# A minibinder on the surface of a rhodanese domain

The surface we studied was mostly helical, with a stretch of aromatic and aliphatic side chains bordered by charged and polar ones. It belonged to a rhodanese domain-containing protein from an unclassified member of the Porticoccaceae, and a 72-residue minibinder covered it. Every structure and outcome here came from computation, and none from experiment.

The target, possibly one domain of a longer protein: MTLPTNQPRKPDIETVFEPALGNIIIDIRHPQESADAPLAFASNRVLSIPFFNLQAELPELDKMLTYLIYCDKGIMSRLQANIMRDRGFEHIAVMDRRKPDSACF

The starting binder: PHPYAAFADALSIREVEIALDDYFDKLEETGRPIYDDIIDYFEAELDRKYAAAGRKPPPRARSAAHRARRLQ

In silico complex, binder last:
């Protein structure tokens, strides 16, 4: 009988503060939140997929692309990013738009 | 099936508790009715998950206050 005590712990999902070229941003906020504070980037595609629809949409997403999951505080984004990683999305991070204090370089 | 079921089914007990705290914070900050509905669903889901695990959920003051308001 094999006796593994625990599976290896997965590394924490990375947090980024700005998208890189080619990153796809997934805005998982409730539609009312997105309408009140629209999210747009000049050089990155933003997909509006509310948290409650995201799992049903995963088969339509290309797992080879890099996805940045966005919500207001990052809490729901981290939960969803972990689910996506478990489903085979290898290039995933949480995007946090709260920049450091301007006095801090 | 309920719109939130696929997401809620994928979460552990701890992850549902984390999500509930976030939605309570958002409800208190904004007053948006969408959070009342989300909280209702996730509270029921948490009960289901504890029952499935053979555990009794600890008392949660924010949950009790919310349920009381929703019954009015």
């Amino acid at each position: 009988m094999t006796l593994p005590t625990n599976q290896p712990r997965k590394p924490d999902i990375e947090t980024v503060f700005e998208p890189a070229l080619g990153n796809i941003i997934i805005d998982i906020r409730h539609p009312q939140e997105s309408a009140d504070a629209p999210l747009a980037f000049a050089s990155n595609r933003v997909l509006s997929i509310p948290f409650f629809n995201l799992q049903a949409e995963l088969p339509e997403l290309d797992k080879m692309l890099t996805y940045l999951i966005y919500c207001d505080k990052g809490i729901m984004s981290r939960l969803q990013a972990n689910i996506m990683r478990d489903r085979g999305f290898e290039h995933i991070a949480v995007m946090d738009r709260r920049k450091p204090d301007s006095a801090c370089f | 099936p309920h719109p939130y079921a696929a997401f809620a089914d994928a979460l552990s007990i701890r992850e549902v508790e984390i999500a509930l705290d976030d939605y309570f914070d958002k409800l208190e900050e904004t007053g948006r009715p969408i959070y009342d509905d989300i909280i209702d669903y996730f509270e029921a889901e948490l009960d289901r998950k504890y029952a499935a695990a053979g555990r009794k959920p600890p008392p949660r003051a924010r949950s009790a206050a919310h349920r009381a308001r929703r019954l009015q």

In the starting model, the binder's first helix laid Y4, F7 and A10 over a patch formed by target F51, F52, M76, Q80 and I83. Its second helix ran past target I75, M76 and L79. Binder K26, E29 and R32 made salt bridges to target E33, K73 and D36, respectively, and the third helix reached target H30, Q32, E33 and F51. Each mutant was built on the best design so far and compared with it.

## Around the target's phenylalanines

We began with P3→L and I18→E, which together seemed, in the prediction, to hurt binding badly. Binder P3, in the opening loop, had grazed target F52, and I18, in the second helix, had grazed target I75. The mutant could not be placed reliably. A carboxylate beside an isoleucine may have been costly, but the two substitutions were not separated.

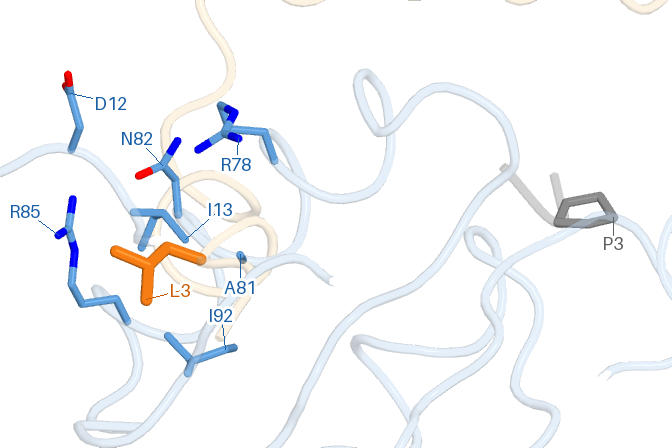
P3→L laid onto the earlier pose, with target R78, N82 and R85 among the residues drawn; in close-ups, old side chains are gray, new ones orange and target residues blue. Dashes in these pictures mark polar contacts in a single prediction; the text counts only contacts that most of the models share.

The binder bearing I38→M and H66→R was predicted to engage the target about as tightly as the starting design, which we kept. In the third helix, methionine preserved the isoleucine's contact with target F51 and also reached H30. Position 66 made no lasting contact either way. Meanwhile, binder F7 and A10 let go of target I83, and A6 lost its backbone hydrogen bond to Q55, so gains and losses may have cancelled.

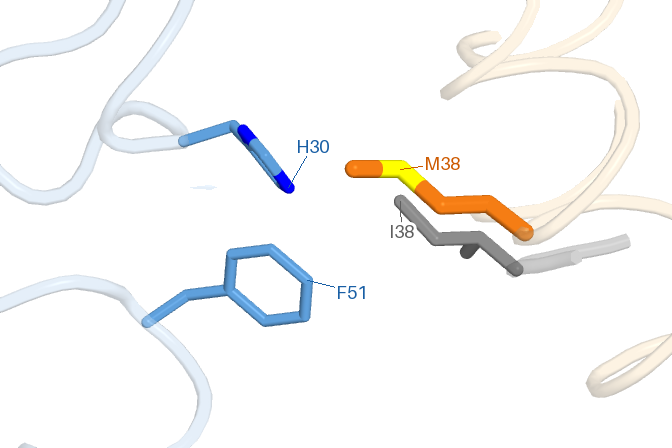
I38→M with target H30 and F51.

With F7→E and L11→M, predicted binding trailed that of the best design so far. The F7 ring had lain against target F51, M76, Q80 and I83. Glutamate contacted F51 and F52 and hydrogen-bonded to Q55 and Q80, but gave up M76 and I83. Binder L11 had brushed target L79 and I83, whereas methionine brushed only L79. Polar bonds were perhaps poor compensation for the lost nonpolar contact.

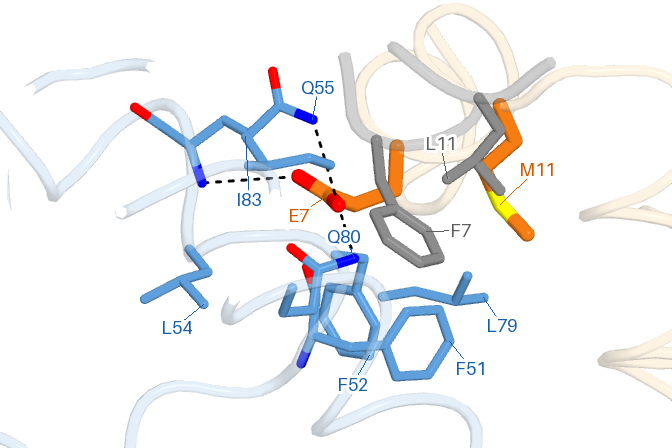
F7→E and L11→M with target F51, F52, Q55, L79, Q80 and I83.

## Along the first two helices

The mutant carrying A6→L and K26→R was modelled as a far weaker binder. Binder A6 had hydrogen-bonded to target Q55 through its backbone, and K26 had paired with target E33. Leucine added bulk and arginine kept the positive charge in a different shape, but without a dependable model of the complex, neither could be singled out.

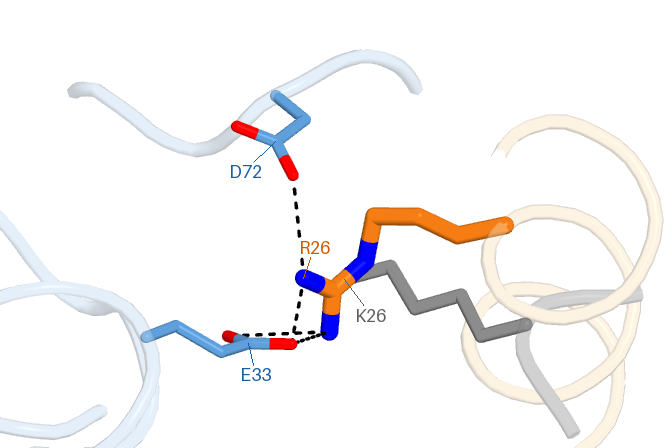
K26→R with target E33 and D72.

Following L11→A and I18→L, the complex was predicted to be much less stable, and its arrangement became uncertain. Binder L11, in the loop after the first helix, had only skimmed target L79 and I83, as I18 had skimmed I75. Such light contacts hardly explained the loss. Possibly the loop leucine helped hold the binder's own shape.

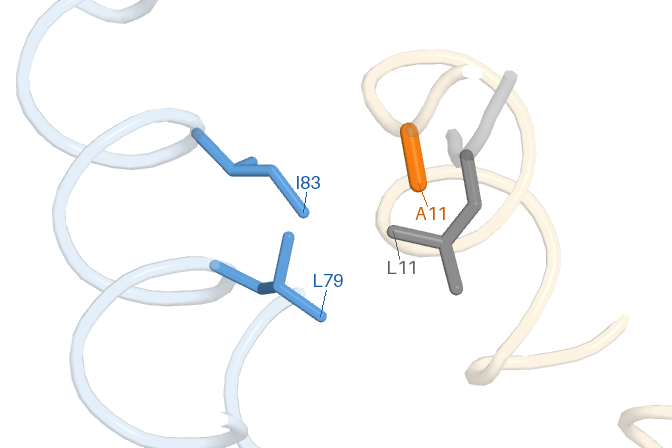
L11→A with target L79 and I83.

Next came F7→L and A19→R, which appeared to damage computed binding severely. No trustworthy pose emerged. Leucine offered less surface than the ring that had spanned target F51 to I83. Arginine put a long, charged side chain where a small alanine in the second helix had faced target M76 and L79. Either could have upset the fit.

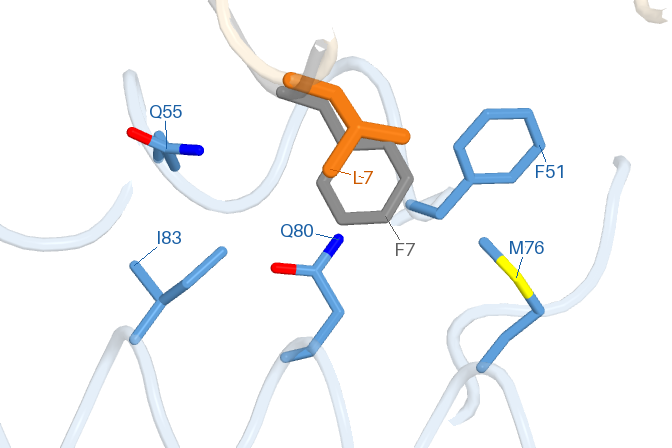
F7→L laid onto the earlier pose, with target F51, Q55, M76, Q80 and I83.

With P3→V and K26→N, the binder was expected to hold the target far less tightly than the best design so far. Its position was again unresolved. Asparagine, short and neutral, could not reproduce the lysine's salt bridge to target E33, while valine removed a proline's backbone constraint near target F52. Both were plausible costs.

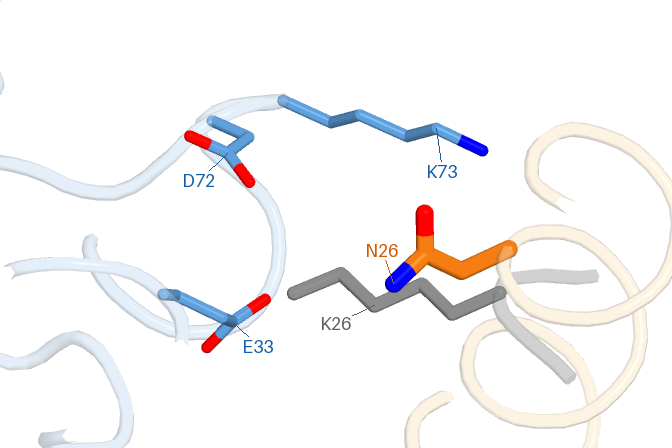
K26→N laid onto the earlier pose, with target E33, D72 and K73.

For A19→K with D22→F, predicted binding fell far short of the starting design's. Binder D22 had rested against target I75, and A19 had lain at the fringe of M76 and L79. The mutant found no convincing placement. Phenylalanine might have seemed a natural partner for isoleucine, but two larger side chains on one helical face may have crowded it, and lysine again brought charge to position 19.

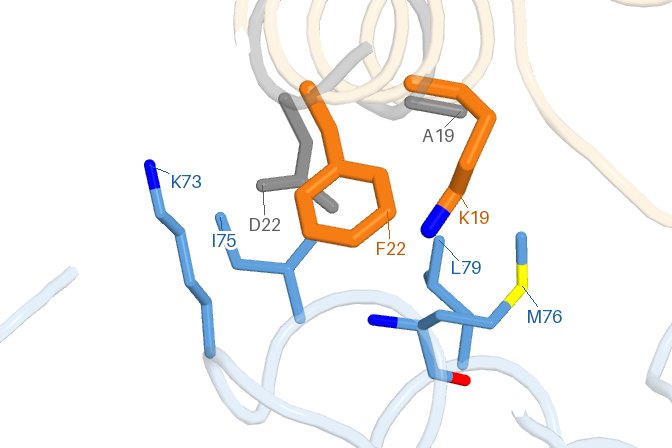
D22→F and A19→K with target K73, I75, M76 and L79.

## The binder's aromatic residues and the third helix

The F7→Y, Y35→H mutant came out of the modelling as a much poorer binder, with no well-defined complex. Tyrosine added a hydroxyl to a ring lying in largely nonpolar surroundings. In the third helix, binder Y35 had both leaned on target E33 and hydrogen-bonded to it, and the shorter histidine may not have reached. The loss could have come from either site.

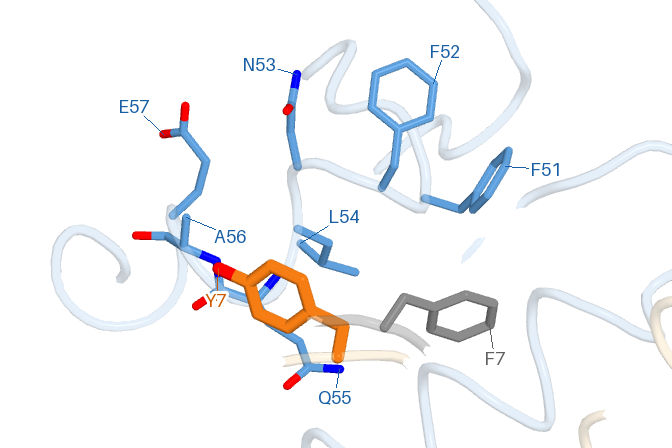
F7→Y laid onto the earlier pose, with target F51, F52 and Q55 among the residues drawn.

After I38→T alone, the predicted complex was less stable, and its geometry was in doubt. Binder I38 had pressed against target F51. Threonine kept the branched shape but was smaller and more polar. Since methionine had been tolerated here, the phenylalanine probably needed a reasonably large nonpolar neighbour.

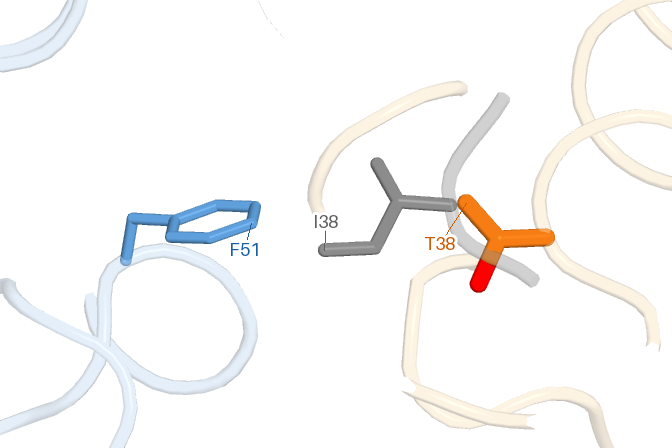
I38→T with target F51.

Combining F7→W and E15→L looked highly damaging to predicted binding, and the binder could not be located with confidence. Tryptophan may have been too large for the space among target F51, M76 and I83. Leucine might have suited target L79, against which binder E15 had lain, but any benefit was hidden. Smaller, larger and more polar replacements for F7 had all accompanied losses, though always alongside another substitution.

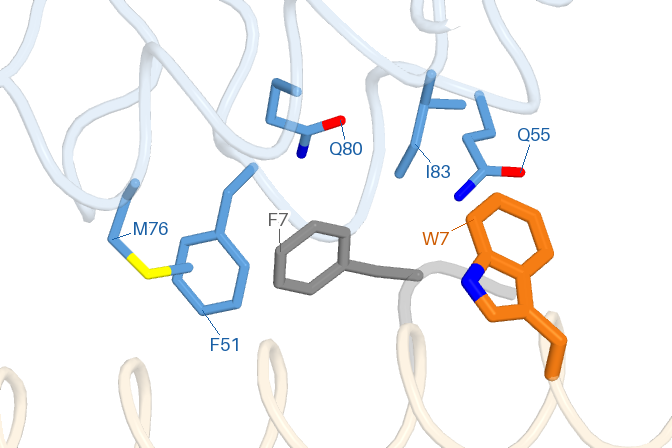
F7→W laid onto the earlier pose, with target F51, Q55, M76, Q80 and I83.

## The second helix and its neighbours

The binder bearing I18→L and A19→V was predicted to engage the target far more tightly, and became the best design so far. Leucine still only skimmed target I75, but valine settled against target M76, which alanine had scarcely reached. A modest nonpolar enlargement plausibly filled a gap unsuited to arginine or lysine. The contacts pointed to valine, although it was never tested alone. I18→L had also featured in a large loss with L11→A, so it was no guarantee of improvement.

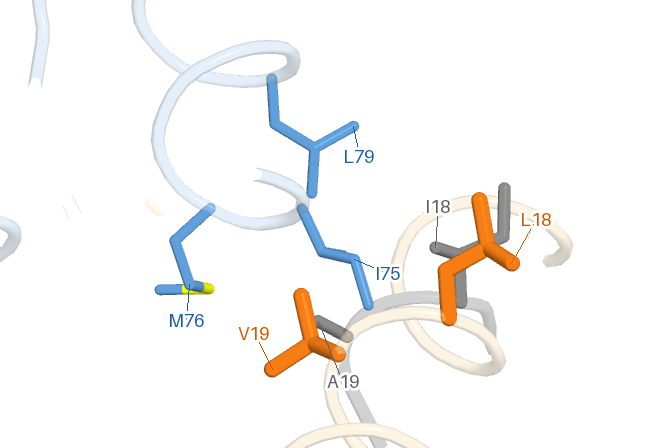
A19→V and I18→L with target I75, M76 and L79.

On that new background, L18→K gave predicted binding far below that of the best design so far. The light touch on target I75 disappeared and the binder shifted on the target. Together with the earlier glutamate mutant, this suggested that position 18 needed to be nonpolar, perhaps as much for the binder's own packing as for the contact.

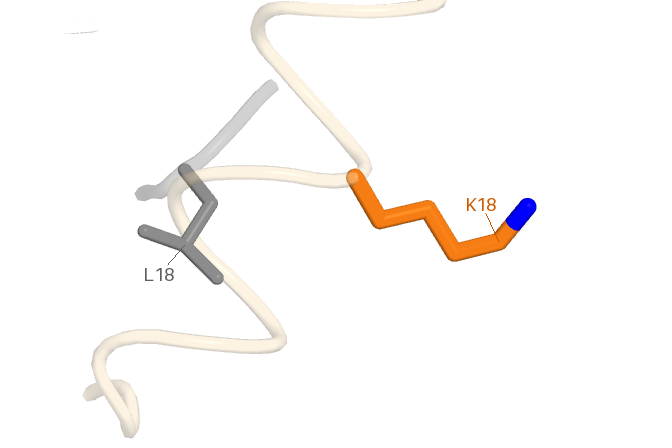
L18→K, with the old binder laid onto the new pose and no target residue close enough to be drawn.

The E29→D mutant was, by the modelling, about as good a binder, and was not carried forward. The shorter aspartate lost the glutamate's salt bridge to target K73, but binder D25, a helical turn away, took over that pairing. The lysine apparently could accept an acidic partner from either position.

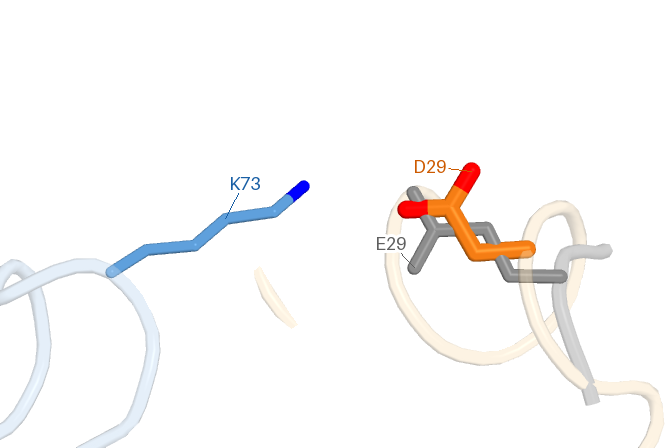
E29→D with target K73.

## The fourth helix and the edges of the interface

Following H66→Y, the complex was computed to be more stable, and this mutant became the best design so far. Neither residue at this fourth-helix position made steady contact with the target. Elsewhere, binder A6 came to rest on target Q55, I34 on E33 and Y35 on H30, while Y23 left M76 and Y35 left E33. These exchanges did not clearly explain the gain. Tyrosine may have acted through the binder's fold in a way that arginine, tried with I38→M, had not shown.

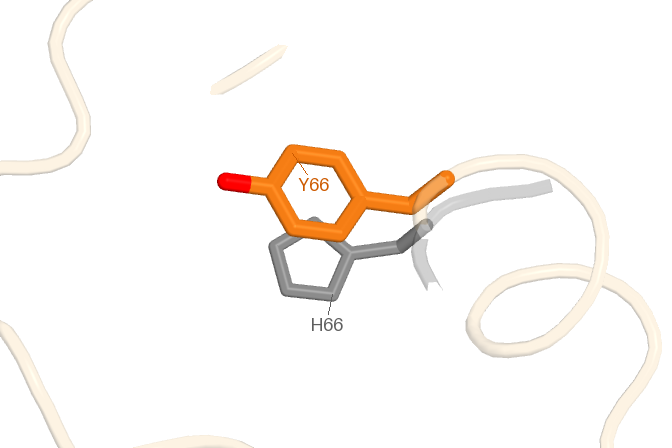
H66→Y, with no target residue close enough to be drawn.

Pairing E15→A with E29→Q seemed to weaken predicted binding. Alanine still touched target L79, though with less side chain to offer. Glutamine turned the salt bridge to target K73 into a hydrogen bond. Unlike aspartate, it removed a negative charge from this edge, which could have mattered, but the alanine could equally have been responsible.

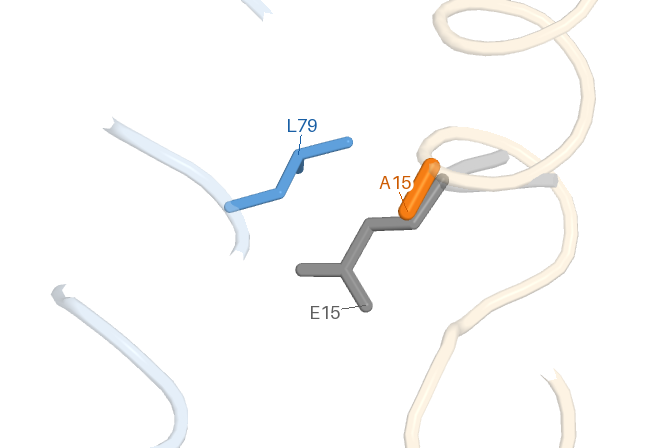
E15→A with target L79.

With P3→K, the binder was expected to hold the target about as tightly as the best design so far, so proline stayed. Lysine lay more fully against target F52. Binder Y23 regained target M76, and the hydrogen bonds from A6 to Q55 and Y35 to E33 returned, while the contacts gained with H66→Y lapsed. Proline was evidently dispensable on this background, a caution against blaming position 3 for the earlier paired losses.

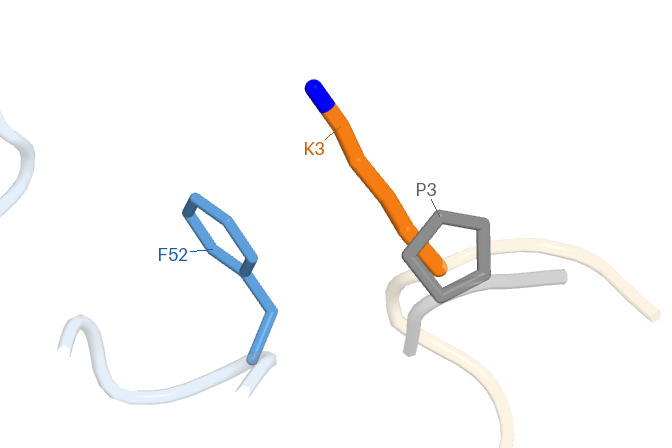
P3→K with target F52.

For D22→N with K56→P, predicted binding surpassed that of the best design so far, and both substitutions were kept. Asparagine stayed against target I75, and loop position 56 remained away from the target. Binder K26 came to lie against target D72, Y23 recovered M76, and Y35 regained its hydrogen bond to E33. In exchange, Y35 left H30 and F51, and I34 left E33. Shedding a charge beside I75 may have helped, or proline may have stiffened the loop.

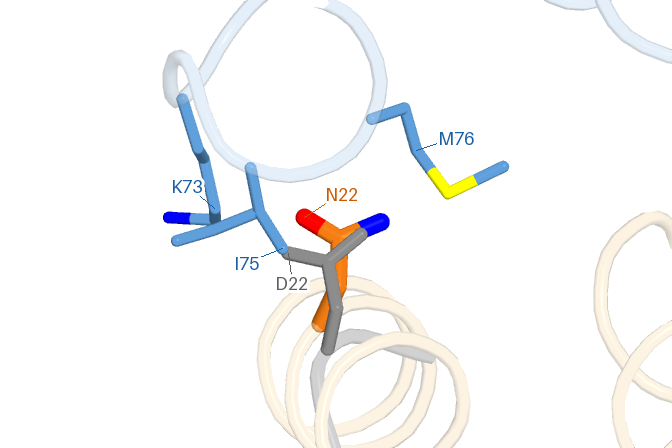
D22→N with target K73, I75 and M76.

The mutant with A10→G and L71→A was modelled as a weaker binder and was set aside. Glycine removed the methyl group that had met target I83, and that contact vanished. Position 71, in the fourth helix, had no steady target contact before or after. The lost packing and glycine's tendency to loosen helices were reasonable explanations, though L71→A might have contributed.

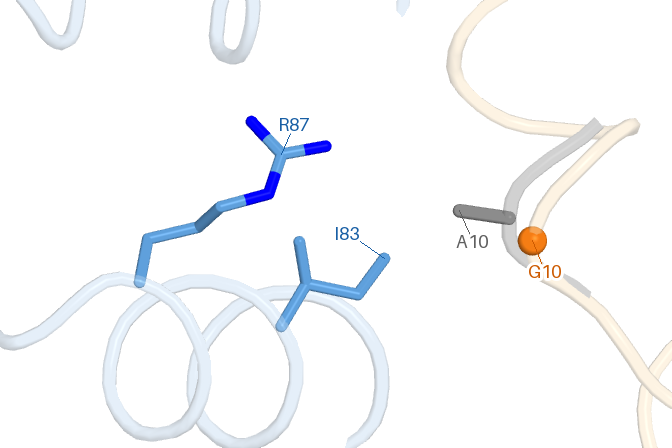
A10→G with target I83 and R87.

## The interface as a whole

The best design overall carried I18→L, A19→V, D22→N, K56→P and H66→Y. It was predicted to bind far better than the starting design, with a confidently modelled interface.

Its sequence: PHPYAAFADALSIREVELVLDNYFDKLEETGRPIYDDIIDYFEAELDRKYAAAGRPPPPRARSAAYRARRLQ

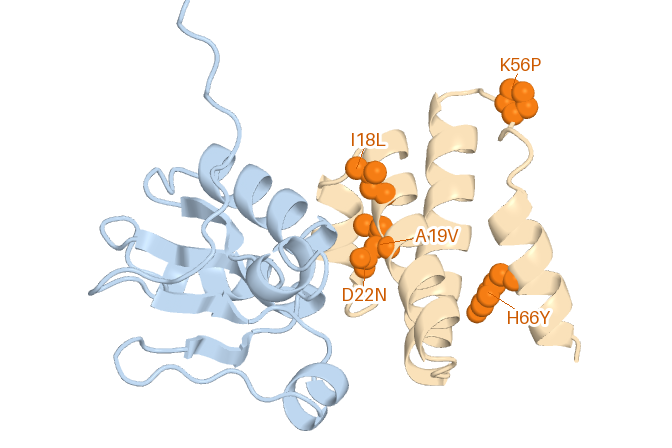
The whole final complex, with the target pale blue, the binder pale orange and side chains that differ from the start as orange spheres.

For this target, the predictions favored close nonpolar coverage of the central patch. That meant phenylalanine at binder position 7 against target F51, M76, L79, Q80 and I83, with A10 also on I83. Binder Y4, F42 and a sizeable nonpolar residue at position 38 surrounded target F51. Along the second helix, the preferred combination was leucine at 18, valine at 19 and Y23 meeting target M76, compact, neutral asparagine at 22 against I75, and E15 against L79.

At the rim, the models favored complementary charges: binder K26 with target E33 and D72, R32 with D36, and an acid within reach of K73. Binder Y35 added a hydrogen bond to target E33. Away from the interface, tyrosine at 66 improved predicted binding, and proline at 56 accompanied a gain.

The clearest things to avoid, each tested alone, were lysine at binder position 18 and threonine at 38. On the less certain evidence of paired substitutions, the predictions also disfavored replacing F7 or K26, putting long, charged side chains at 19, adding a bulky ring at 22, and stripping position 10 down to glycine.